The target was a bacterial anti-sigma factor antagonist.

Target sequence: MTLLSEPCDDGITIVRMDGRLDLVTAAQVKQQLTELVASGHRRLIFDLDRVSFVDSSGLGALISGLKVARQAGGDLRIARANQQVRTLLNLTMLERVLRPYETLEEARAGYSQIVAD

Starting minibinder sequence: SPEAGEAEELLRALYFPEGEEAAQATPEEAARAFREFRRQVREWGLTPEERRRVEEAVDRLERAWRSR

All structures and binding outcomes described here were computed rather than measured.

## Candidate 1

V54T was predicted to tighten the binder's hold on the target relative to the starting design. In binder helix 3, valine had rested against target L94. Threonine instead lay against target T92 and hydrogen-bonded to its backbone, suggesting that a hydroxyl on a similarly sized side chain supplied a useful anchor. This candidate became the current lead.

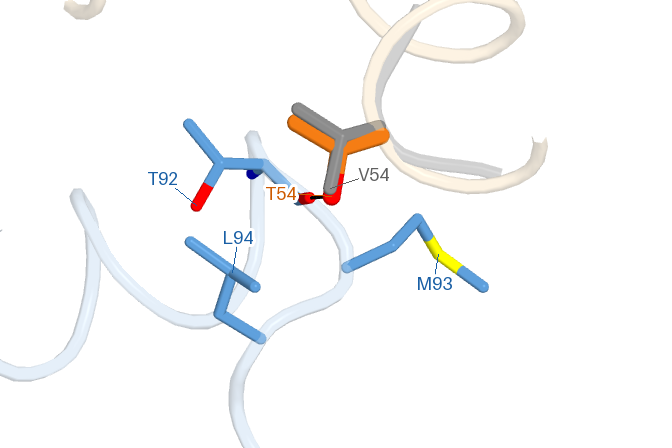
V54T is shown with target T92, M93 and L94 (old side chain gray, new side chain orange, target residues blue). Dashes in these pictures mark polar contacts in a single prediction; the text goes by what most predictions agree on, which may be fewer bonds.

## Candidate 2

The P17F/E18L variant's modelled grip was looser than the current lead's. Neither loop residue had made a lasting target contact. F17 reached target V54, D55, L59, V85 and L88 and formed a backbone hydrogen bond with S56, which binder L18 grazed. Binder L10 and F16 also gained contacts, while F37 lost target S56. The added packing may have been outweighed by losing a loop-stiffening proline.

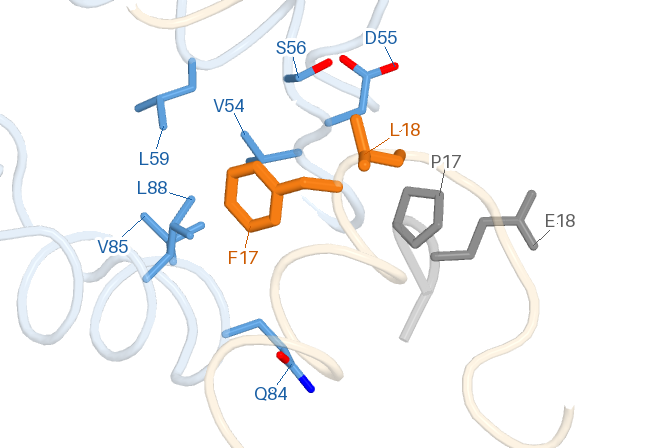
P17F and E18L are shown near target V54, D55, S56, L59 and L88, with the old binder superposed on the new pose.

## Candidate 3

The pair L46Y/E50M fell far short of the current lead in predicted binding. Binder loop residue L46 had nestled against target L94 and V97, whereas tyrosine met I63 instead. Position 50 in helix 3 kept target V97, and binder E9 lost target L91. The aromatic ring may have fitted the hydrophobic patch poorly, although removing the glutamate's charge could also have mattered.

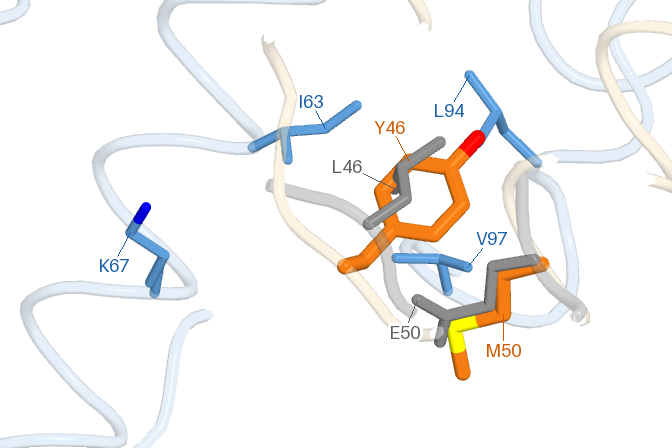
L46Y and E50M are shown with target I63, K67, L94 and V97.

## Candidate 4

With E50Q and L61F introduced, predicted affinity fell. Both helix 3 positions kept their target partners, V97 and L91 respectively, but binder E9 again lost L91. Lost negative charge or crowding by the larger phenylalanine could have been responsible.

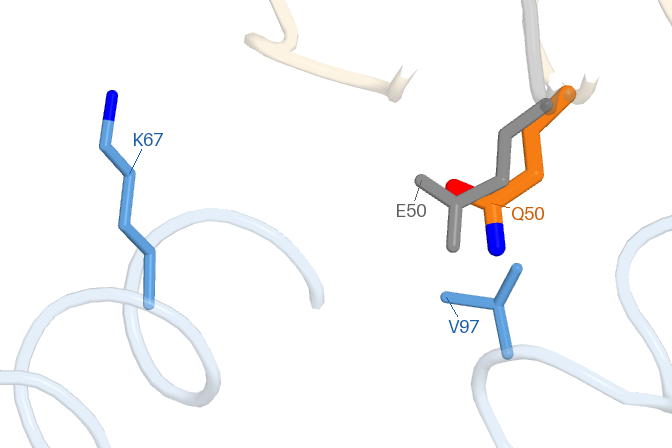
E50Q is shown with target K67 and V97.

## Candidate 5

L14I with F37E left the computed hold far looser than the current lead's. In binder helix 2, F37 had lain against target S56 and T92, whereas glutamate offered only a hydrogen bond to S56. Loop residue 14 pressed more closely on that serine, the pose shifted, and binder Q40 lost its own bond to it. Replacing an aromatic surface with a charge plausibly unsettled this region.

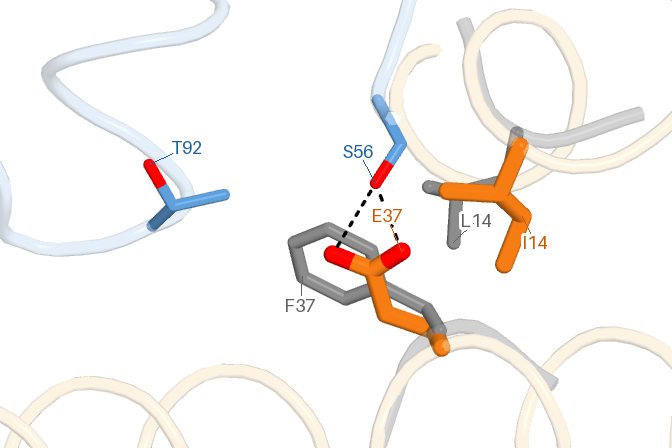
F37E and L14I are shown with target S56 and T92.

## Candidate 6

The E20V/R38K variant's predicted grip was tighter than before. Neither loop position 20 nor helix 2 position 38 touched the target consistently, before or after mutation, so the contacts did not explain the gain. Both mutations joined V54T in the current lead.

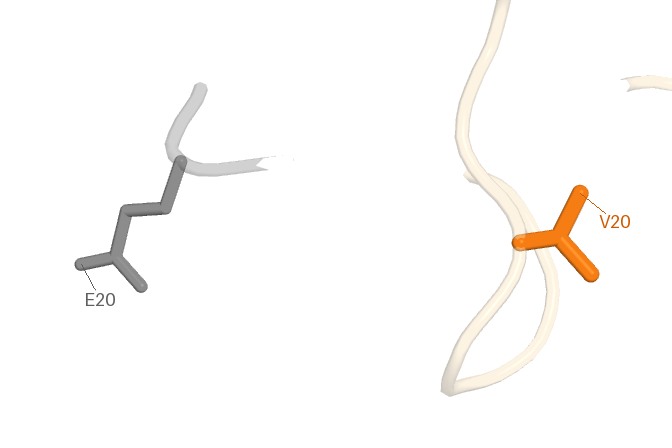
E20V is shown with the old binder superposed on the new pose and no target residue close enough to draw.

## Candidate 7

L14D with R53W underperformed the current lead by a wide computed margin. In helix 3, tryptophan replaced a like-charge encounter with target R96 by packing against it. In the loop, aspartate gave up leucine's light touch on target S56. Binder W44 gained target L94, but A13 lost target L88 and its backbone bond to S56, and Y15 lost target L23. A charge at position 14 may have displaced its neighbours.

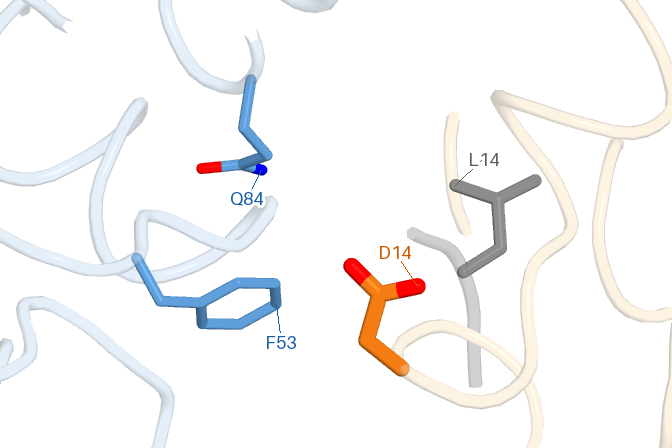
L14D is shown with target F53 and Q84, with the old binder superposed on the new pose.

## Candidate 8

With E36R introduced, predicted affinity held about steady. This helix 2 position had no persistent target contact with either side chain, which probably explained its tolerance of charge reversal. The mutation was not retained.

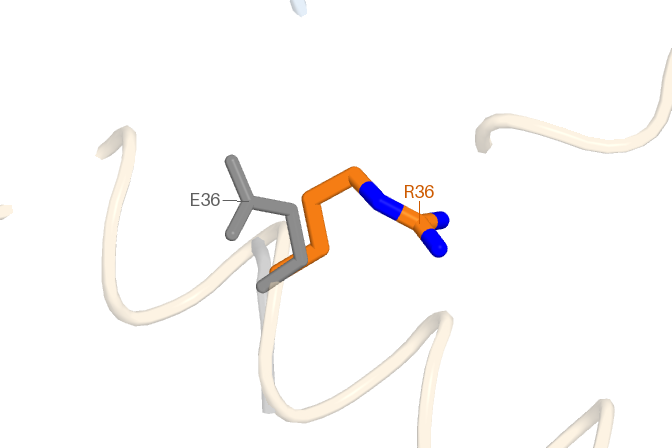
E36R is shown with no target residue close enough to draw.

## Candidate 9

E6Q with L46Q loosened the modelled hold relative to the current lead. Position 6 in helix 1 stayed against target L91. Binder L46 had been seated on target I63, L94 and V97, which glutamine only skimmed. Weaker hydrophobic packing was therefore the likelier cause.

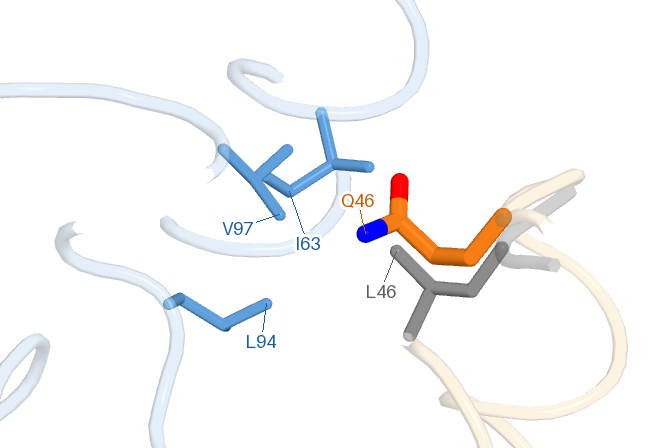
L46Q is shown with target I63, L94 and V97.

## Candidate 10

The A4E/F16L variant was predicted to grip more tightly than the current lead. Neither position 4 in helix 1 nor loop position 16 had a stable target contact in either design. However, binder Y15 gained a hydrogen bond to target S57, perhaps because changing its neighbour let the loop settle differently. Both mutations were carried forward.

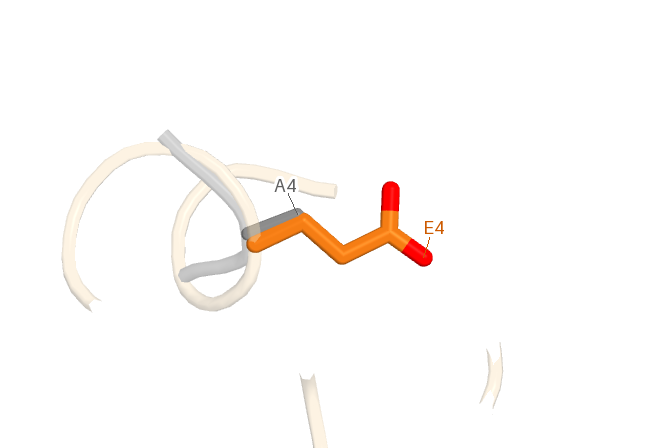
A4E is shown with no target residue close enough to draw.

## Candidate 11

R12Y with R53K trailed the current lead in predicted binding. In helix 1, tyrosine turned a glancing contact with target F53 into fuller packing, while lysine at 53 still placed a positive charge near target R96. Binder L61 gained target L91, and L46 lost target I63. These mixed changes did not clearly explain the decline.

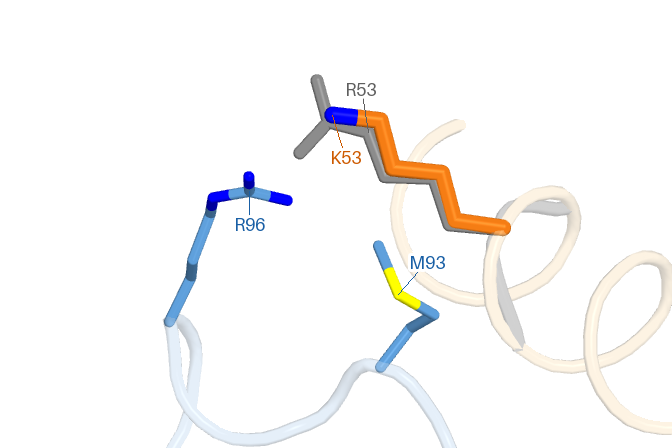
R53K is shown with target M93 and R96.

## Candidate 12

With A13K and Y15D introduced, computed affinity fell. Lysine in helix 1 preserved alanine's backbone bond to target S56 and its packing against L88, and added Q84. Binder Y15 had lain against target L23 and D55 and hydrogen-bonded to D55 and S57, all of which aspartate lost. A short acidic residue probably could not reach L23 and may have been repelled by D55.

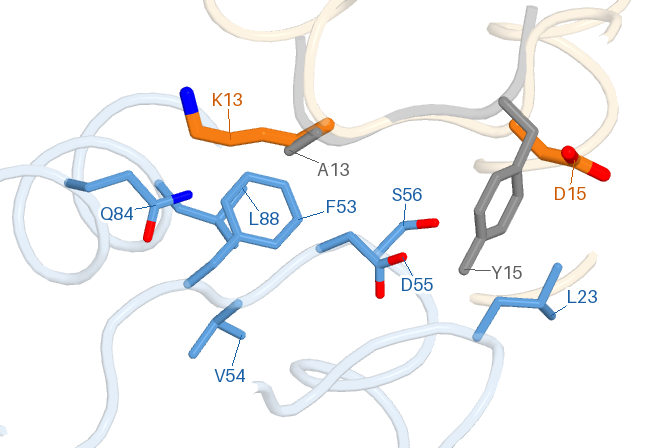
A13K and Y15D are shown with target residues including L23, D55, S56, Q84 and L88.

## Candidate 13

E6D with E50D left the predicted hold about as it was, and neither was kept. The shorter acids maintained contact with target L91 and V97, respectively. Binder position 50 lost its salt bridge to target K67, suggesting that this bridge was dispensable, at least while the residue remained acidic.

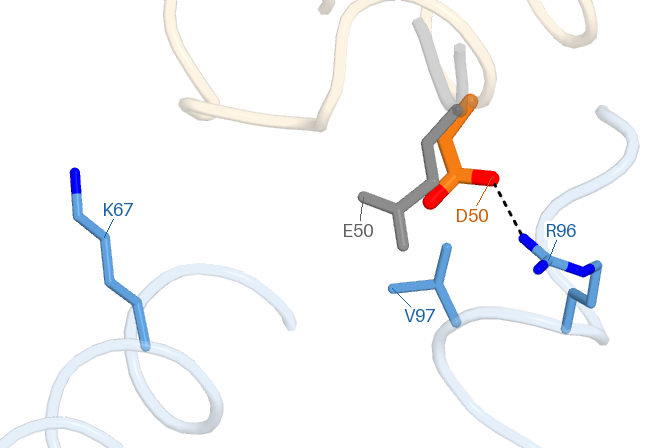
E50D is shown with target K67, R96 and V97.

## Candidate 14

The E6Q/L14Q variant's modelled grip was far looser than the current lead's. Position 6 again kept target L91. Q14 hydrogen-bonded to target S56, which leucine had only brushed, but binder Y15 lost its bond to target S57. Leucine may have supported the loop's shape, although its role was not isolated.

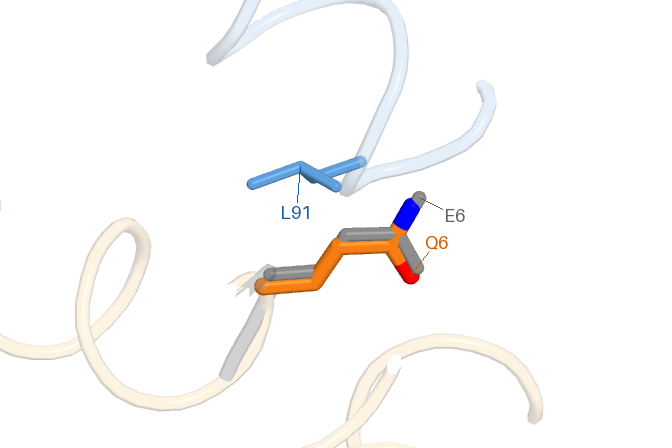
E6Q is shown with target L91.

## Candidate 15

L46R alone placed predicted binding far below that of the current lead. Leucine had fitted against target I63, L94 and V97, whereas arginine lost L94 and scarcely reached the others. A long, charged side chain appeared poorly suited to this nonpolar patch.

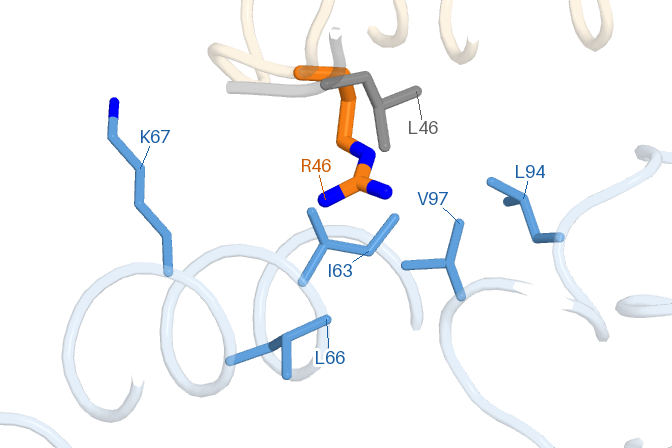
L46R is shown with target I63, L66, K67, L94 and V97.

## Candidate 16

With L10H introduced, predicted affinity fell sharply. In helix 1, leucine had lightly touched target L88, L91 and T92. Histidine settled against L91, while binder E6 and E9 lost that residue and A13 lost its backbone bond to target S56. The polar ring may have disturbed the seating of the helix, and new contacts from binder Y15, W44 and A57 did not compensate.

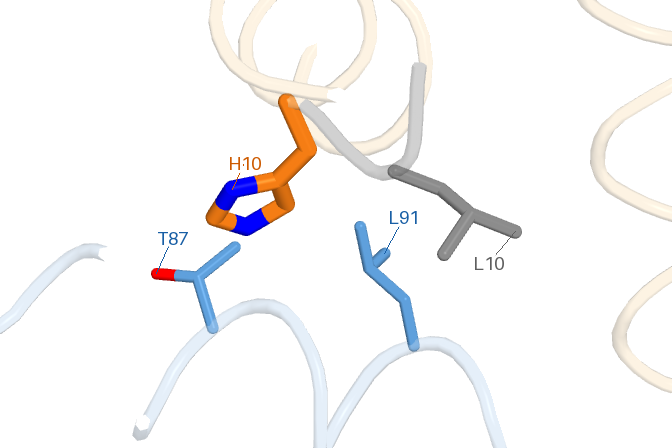
L10H is shown with target T87 and L91, with the old binder superposed on the new pose.

## Candidate 17

Y15R left the computed hold roughly unchanged and was not adopted. Arginine stayed against target L23 but lost tyrosine's contacts with D55 and S57. Binder L61 gained target L91, and L46 lost target I63. The tyrosine's hydrogen bonds thus seemed replaceable, perhaps because arginine still reached L23 and its charge suited the acidic D55.

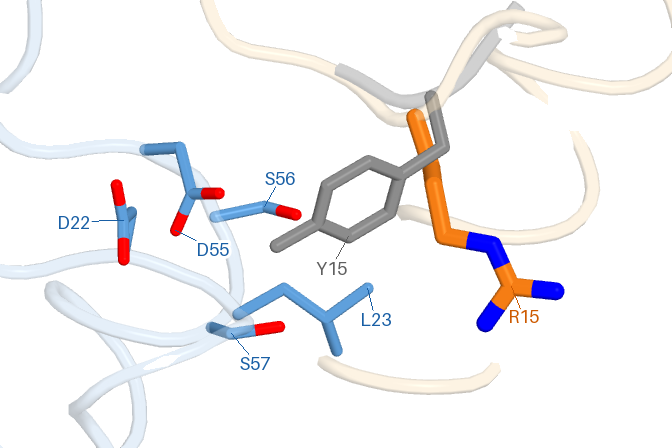
Y15R is shown with target D22, L23, D55, S56 and S57.

## Final design and interface preferences

The best design overall was candidate 10, which carried A4E, F16L, E20V, R38K and V54T. It was predicted to bind far better than the starting design, and its interface was modelled with confidence.

Final sequence: SPEEGEAEELLRALYLPEGVEAAQATPEEAARAFREFKRQVREWGLTPEERRRTEEAVDRLERAWRSR

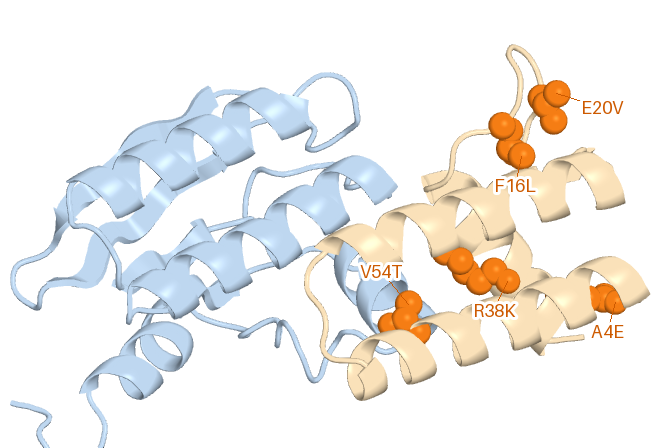
The final complex is shown with the target in pale blue, the binder in pale orange and side chains differing from the start as orange spheres.

The predictions favored hydrophobic cover for the target's nonpolar surface, with binder W44 against L59, G60 and I63, and binder L46 against I63, L94 and V97. Leucine fared best at 46: arginine was harmful alone, and tyrosine and glutamine each appeared in weaker pairs. Threonine at binder position 54, bonded to the backbone of target T92, was the only individually isolated gain.

Around target S56, the predictions favored hydrogen bonds from the binder's A13 backbone and Q40, together with aromatic packing from F37. Binder position 15 appeared to need enough length to reach target L23, as tyrosine and arginine had. Binder E6 and E9 lay against target L91, and E50 against V97, with shorter acids tolerated at 6 and 50.

The predictions argued against histidine at binder position 10 and, on evidence from paired mutations only, against replacing L14, removing the acid at 50, or placing an acid at 15 or 37. Extra contacts did not improve predicted binding when they came at the expense of the existing arrangement around target S56.